# Editing a nanobody against a Thermoproteota Nudix hydrolase domain-containing protein

Target, from a Thermoproteota archaeon: MKLEVLEEETVYSGRIFDLKVHKIRLGSGRVIRREFVEHPGAVAIIAVKGDRILLIRQYRHPVRGWIIEIPAGTLEEGESPEQCARRELEEETGYRARKLKEVFKAYVAPGYSSELIHFFLAEELEEGVSKPEEDEITQVIWLDTRSVLEMISKGEVRDLKTISAVLWIASQGL

Starting nanobody: EVQLVESGGGLVQAGGSLRLSCVASGIDLSDKTMAWYRQPPGNERDWVATIVLKITNYADSVKGRFTVSRDNAKNTLYLQMNSLEPEDTATYYCWDIVGGIWGQGTLVTVSS

The predicted pose of the binder on its target:
């Protein structure tokens, strides 16, 4: 850990992340540059009902495609991970959970991003109090872990946070 | 043109049975992850059943009464509905989950 940050440049400041470059002096004295995404963090929700996991189908512009994934979202300013998890679950699926517990955290791509995902297990689901009219096209998908594992093998589920969550659930005997 | 066409809906008395079909053209349904959803009158579209290869998943409200299957030779997805209840009244849709393609729906009415 013999690194010294000599300079920091914010190349782009976006709604949910900054693109930064650091000039860094190594212990050897060599100077290098590191480009990275600075991100406020996120949550992902493993919402369960019996032996089934809740998934959604979401358009992801960076990959120009529809992705089957667990509900997730970026932390807002002043928001705890638990507050974010409750908000994102209800906004994306219309469900609330009577039990919500962080079960692990993971970096998304630490080679170039600071994004840390807090994974929450949500149990004892109930319908929330609001049904926004604009959410009528949102479809929740219920699948047991065997089904999702098969979809992973077929390339139908390709979202890393979702794969991680399903593998974690399978390892817990849930 | 890719199309999913549901059929087999109709009026049935409570306790009766119906078999719905979803015939595909323009795509091959073999091994696709497919689902049945239903939309009760005046309500949102609800999940009914999903098939992933040979693995089936069912909503609690239909488990034990409904069976999803497919016939690859006929390029057709089926939903066998037994012990129908008035609460099963809805328009039923098949869905190619990954491809995002919906059928037009077939109406099932269960009278008490």
């Amino acid at each position: 850990m013999k690194l010294e940050v000599l300079e920091e440049e914010t190349v782009y400041s976006g709604r949910i992340f900054d693109l930064k470059v650091h000039k860094i002096r190594l212990g050897s004295g060599r100077v290098i540059r590191r480009e990275f995404v600075e991100h406020p963090g996120a949550v992902a929700i493993i919402a369960v009902k019996g032996d089934r996991i809740l998934l959604i189908r979401q358009y992801r512009h960076p990959v120009r495609g529809w992705i089957i994934e667990i509900p997730a979202g970026t932390l807002e300013e002043g928001e705890s991970p638990e507050q974010c998890a409750r908000r994102e679950l209800e906004e994306e699926t219309g469900y609330r959970a009577r039990k919500l517990k962080e079960v692990f955290k993971a970096y998304v791509a630490p080679g170039y991003s600071s994004e840390l995902i807090h994974f929450f297990l949500a149990e004892e689901l109930e319908e929330g109090v609001s049904k926004p009219e604009e959410d009528e096209i949102t479809q929740v998908i219920w699948l047991d872990t065997r089904s999702v594992l098969e979809m992973i093998s077929k390339g139908e589920v390709r979202d890393l946070k979702t794969i991680s969550a399903v593998l974690w659930i399978a390892s817990q005997g849930l | 043109e890719v199309q999913l066409v549901e059929s087999g809906g109709g009026l049935v008395q409570a306790g009766g049975s119906l078999r719905l079909s979803c015939v595909a053209s323009g795509i091959d349904l073999s091994d696709k992850t497919m689902a049945w959803y239903r939309q009760p009158p005046g309500n949102e579209r609800d999940w009914v059943a999903t098939i992933v290869l040979k693995i089936t998943n069912y909503a609690d409200s239909v488990k034990g009464r409904f069976t999803v299957s497919r016939d690859n030779a006929k390029n057709t997805l089926y939903l066998q509905m037994n012990s129908l209840e008035p609460e099963d009244t809805a328009t039923y849709y098949c869905w190619d989950i990954v491809g995002g393609i919906w059928g037009q729906g077939t109406l099932v009415t269960v009278s008490s």

The site combines a target helix bearing R146, S147, E150, M151 and K154, strands bearing R52, R57 and I141 to L143, and loop residues including D144 and E156. The nanobody's CDR1 and CDR2 meet the helix, CDR3 meets target R57 and I141, and framework residues reach target R52 and W142. Numbering is sequential along each chain, with no antibody scheme.

All structures, and all judgments of an edit's effect on binding, are computed rather than measured. Each trial edits the parent, the best design so far.

## Trial 1: T50Y/G100L

Binder T50 in CDR2 rests against target L143, and G100 in CDR3 grazes target R57. The variant is far inferior by the score. It yields no reliable pose, so crowding by the larger side chains is only a guess.

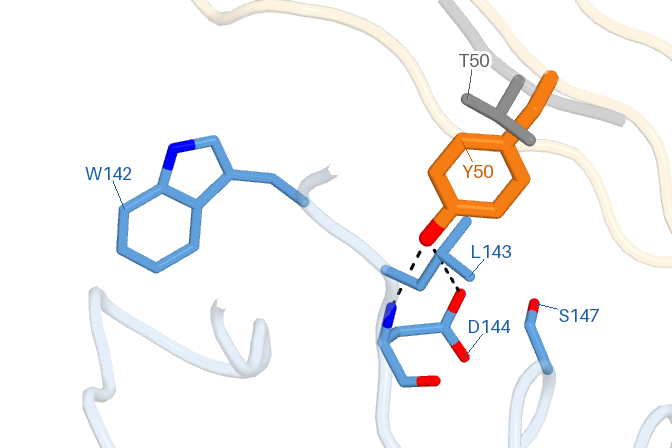
T50Y near target W142, L143, D144 and S147, with the old side chain gray, the new one orange and target residues blue. Each close-up shows one of several predicted models, with close polar atoms joined by dashes; the text counts only contacts that most of the models share.

## Trial 2: K32N/T50R

Binder K32 in CDR1 only brushes target K154, while T50 contacts target L143. These edits are predicted to destabilize the complex greatly. The new contacts are uncertain, though a long, charged arginine plausibly suits the leucine poorly.

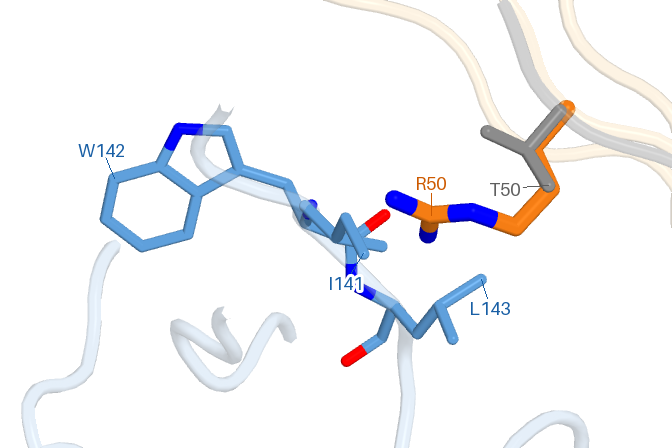
T50R, with the variant laid onto the parent's pose, near target I141, W142 and L143.

## Trial 3: I55D/W95E

Binder I55 in CDR2 lies against target R146 and S147, and W95 in CDR3 covers target R57, Q139 and I141. The variant underperforms badly in silico. D55 and E95 form salt bridges with target R146 and R57, respectively, but D55 nears the acidic target E150, and binder V98 loses its backbone hydrogen bond to R57. The ion pairs probably cannot repay the lost nonpolar packing.

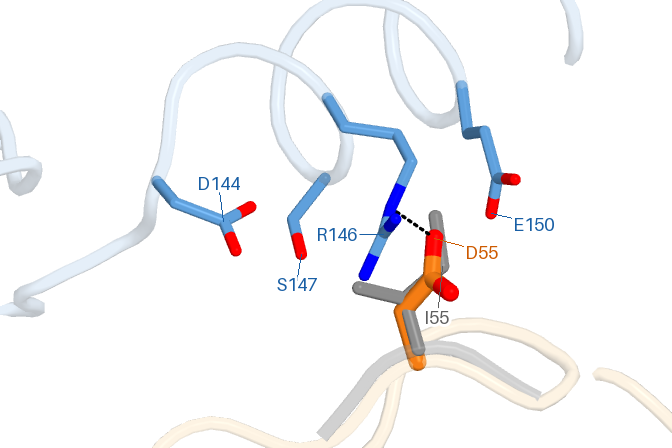
I55D beside target D144, R146, S147 and E150.

## Trial 4: V52I/I97W

Binder V52 in CDR2 touches target S147 and M151. I97 in CDR3 meets target I141 and makes a backbone hydrogen bond to target R57. The result is expected to be a much weaker binder. No dependable pose emerges; one or both positions may lack room to grow.

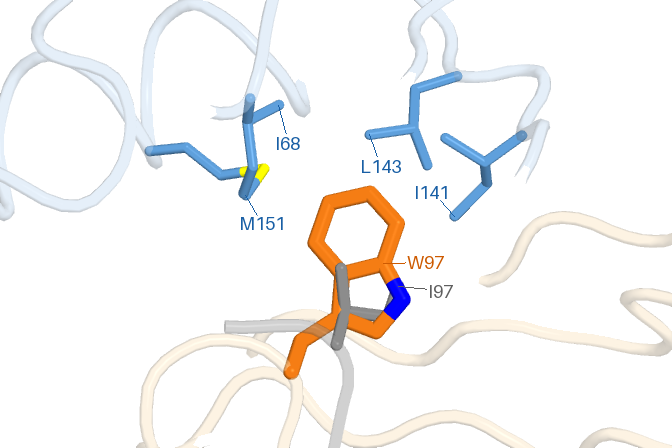
I97W among target I68, I141, L143 and M151.

## Trial 5: T33S

Binder T33 in CDR1 contacts target M151 and hydrogen bonds to target E156. The variant is about level by the score, and the parent stays. Serine keeps both interactions, suggesting that threonine's methyl group is dispensable.

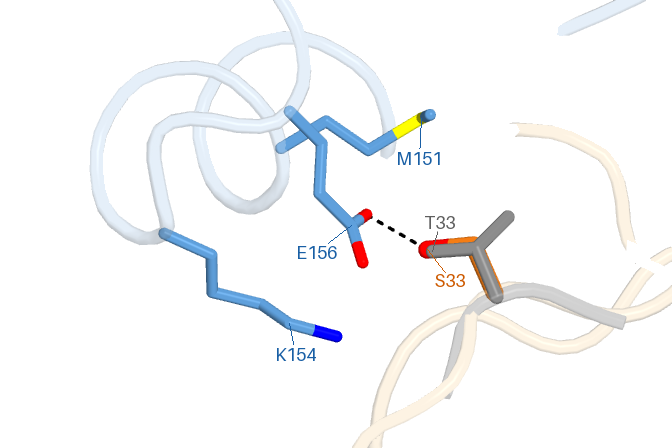
T33S with target M151, K154 and E156.

## Trial 6: N57T

Binder N57 in CDR2 hydrogen bonds to target S147 and the backbone of target D144. The edit is predicted to destabilize the complex. Threonine touches target R52 but makes neither bond, and binder I55 loses contact with S147. The longer amide is probably needed to reach both partners.

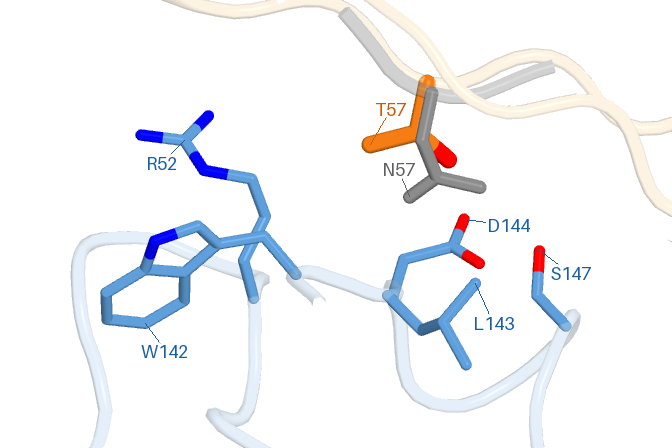
N57T amid target R52, L143, D144 and S147.

## Trial 7: I97V/V98A

In CDR3, binder I97 and V98 contact target I141 and E156, respectively, and both make backbone hydrogen bonds to target R57. Shortening them is inferior by the score. V97 loses I141 and A98 loses its hydrogen bond, so the original side chains may help seat the loop.

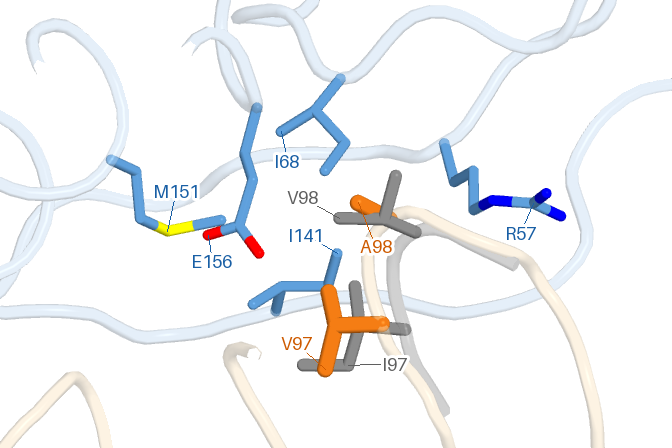
I97V/V98A near target R57, I141 and E156.

## Trial 8: G100A

Binder G100 has only marginal contact with target R57. With alanine, the design is expected to be a far weaker binder, and it cannot be placed reliably. CDR3 may need a backbone shape or clearance that only glycine allows, which could also explain trial 1.

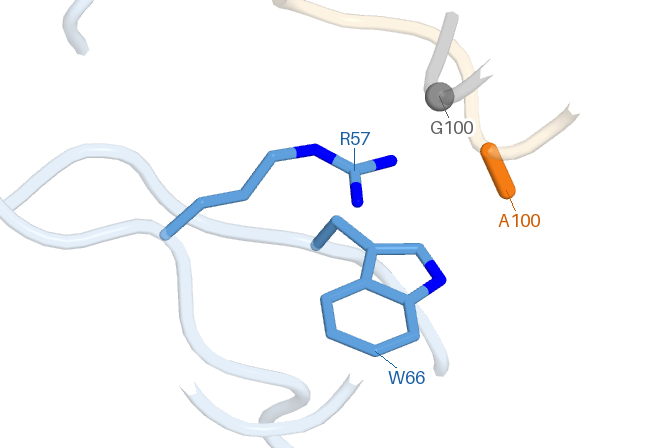
G100A beside target R57 and W66.

## Trial 9: V98I/G99W

Binder V98 touches target E156 and has a backbone hydrogen bond to target R57, which neighboring G99 just skims. The pair underperforms in silico. I98 keeps the E156 contact but loses the bond, and W99 scarcely reaches R57. The added bulk may shift the loop for little return.

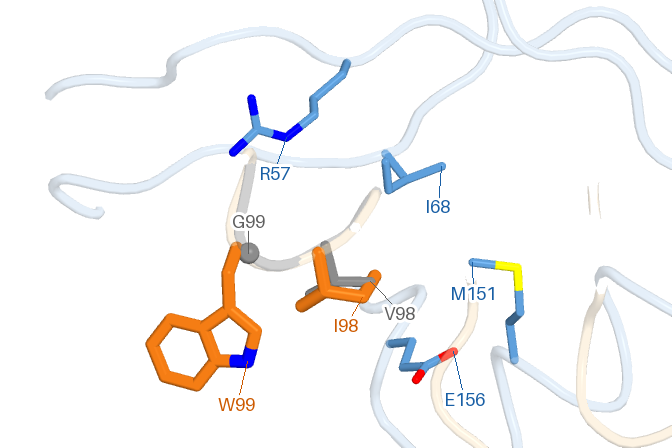
V98I/G99W with target R57, I68, M151 and E156.

## Trial 10: K54E/I55L

In CDR2, binder K54 has no persistent target contact, while I55 leans on target R146 and S147. The variant is superior by the score and becomes the parent. L55 keeps the same partners and E54 gains none, so contacts do not explain the result. Leucine may fit better, or the charge reversal may help at a distance.

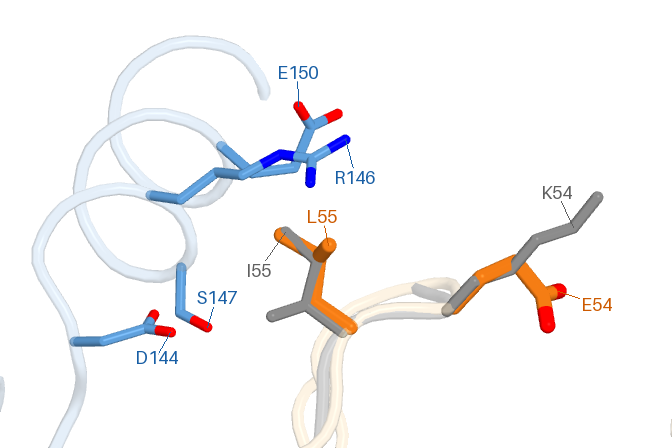
K54E/I55L near target D144, R146, S147 and E150.

## Trial 11: L53S

Binder L53 in CDR2 lies against target E150 and K154. The edit is predicted to stabilize the complex and is carried forward. Serine hydrogen bonds to both residues while staying snug against E150, which binder L55 now also reaches. A small hydroxyl probably suits this charged pair better than a hydrophobic side chain.

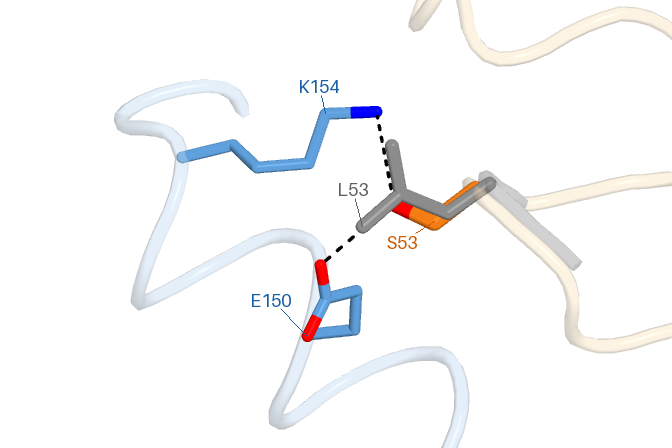
L53S facing target E150 and K154.

## Trial 12: S53K

The parent's S53 hydrogen bonds to target E150 and K154. Lysine is expected to give a weaker binder. It forms a salt bridge with E150 but no bond to K154, suggesting that engaging both residues is worth more than pairing with one charge.

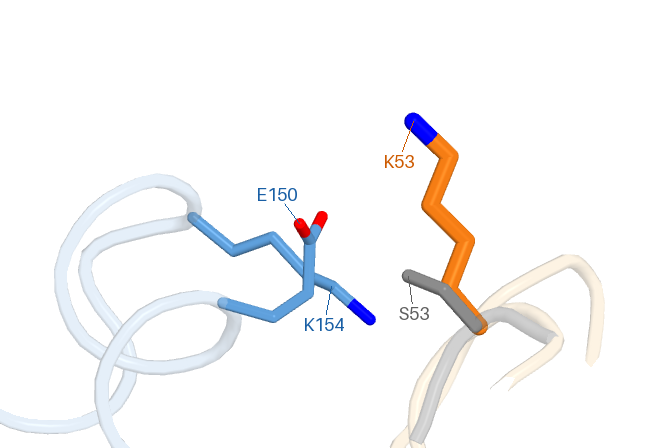
S53K facing target E150 and K154.

## Trial 13: V52T

Binder V52 now nestles against target S147, E150 and M151. Threonine is far inferior by the score. It hydrogen bonds to E150, but valine's packing disappears and binder S53 sits less closely against E150. Since the two side chains are similar in size, nonpolar character is the likely requirement.

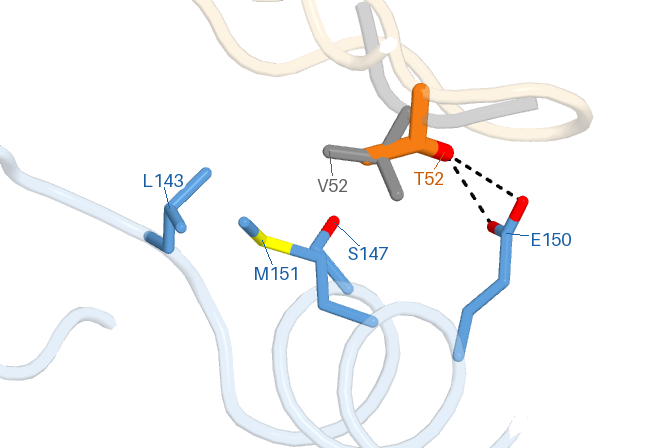
V52T among target L143, S147, E150 and M151.

## Trial 14: S53G/N57D

Binder S53 bonds to target E150 and K154; N57 touches target L143 and bonds to target S147 and the D144 backbone. The variant underperforms in silico. All these hydrogen bonds vanish, and D57 pairs with target R52 while lying near the like-charged D144. Either edit could be responsible.

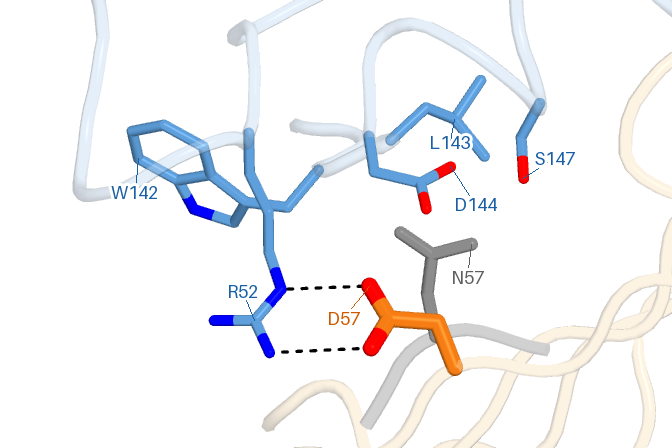
N57D amid target R52, L143, D144 and S147.

## Trial 15: T33R/L55Y

Binder T33 engages target M151 and E156, and L55 spans target R146, S147 and E150. The edits are predicted to destabilize the complex severely. R33 gains a salt bridge with E156 but approaches the positive target K154, and Y55 misses E150. Binder D31 loses its backbone bond to K154, and binder V52 loses E150 and M151, suggesting that bulk pushes the loops off the helix.

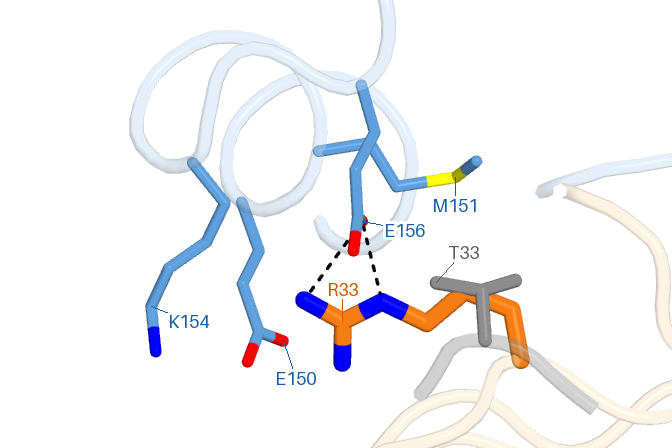
T33R with target E150, M151, K154 and E156.

## Trial 16: D31L/L55R

Binder D31 in CDR1 makes a backbone hydrogen bond to target K154, and L55 contacts target R146, S147 and E150. The variant is expected to be a much weaker binder. L31 keeps the bond, while R55 puts positive charge beside R146, and binder N57 loses target L143. Repulsion is a plausible cause, although D31L may contribute.

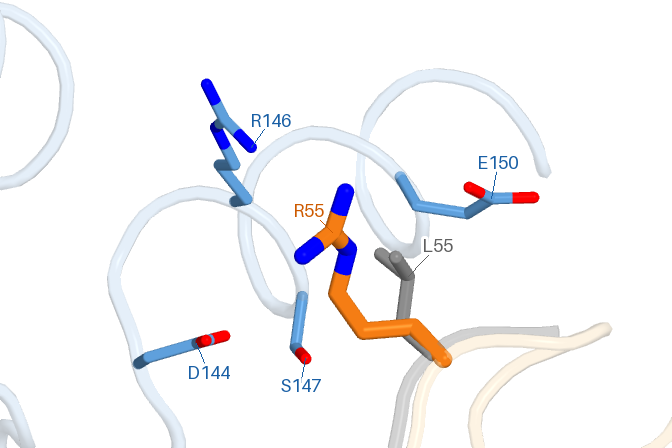
L55R beside target D144, R146, S147 and E150.

## The final design: L53S/K54E/I55L

The best design is the variant from trial 11. It is far superior to the start by the score, and its interface is predicted with confidence.

Final sequence: EVQLVESGGGLVQAGGSLRLSCVASGIDLSDKTMAWYRQPPGNERDWVATIVSELTNYADSVKGRFTVSRDNAKNTLYLQMNSLEPEDTATYYCWDIVGGIWGQGTLVTVSS

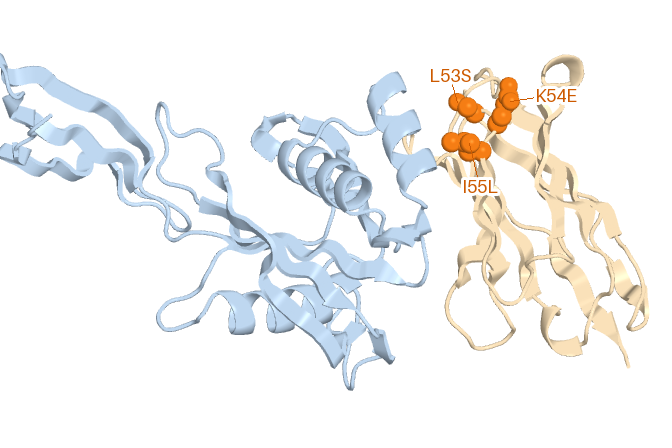
The final complex, with the target pale blue, the binder pale orange and the L53S/K54E/I55L side chains as orange spheres.

## What this target wants

Along the target helix, the predictions favor a compact, nonpolar valine at binder position 52, a serine at 53 to bridge target E150 and K154, and an asparagine at 57 for target S147 and the D144 backbone. Binder E54 and L55 are favored as a pair, their separate contributions unknown. Position 33 accepts threonine or serine opposite target E156.

Over the strands, they favor keeping binder T50, W95, I97 and V98 for packing, G99 and especially G100 in the loop, and CDR3's backbone hydrogen bonds to target R57. Framework Y37, W47, D60 and W102 also contribute contacts but remain untested.

The predictions argue against adding bulk at the interface, trimming CDR3's hydrophobic side chains, making position 52 polar, or trading packing and hydrogen bonds for a salt bridge. Opposite charges lie close together on this target, so a charged side chain that pairs with one can easily land beside another that repels it.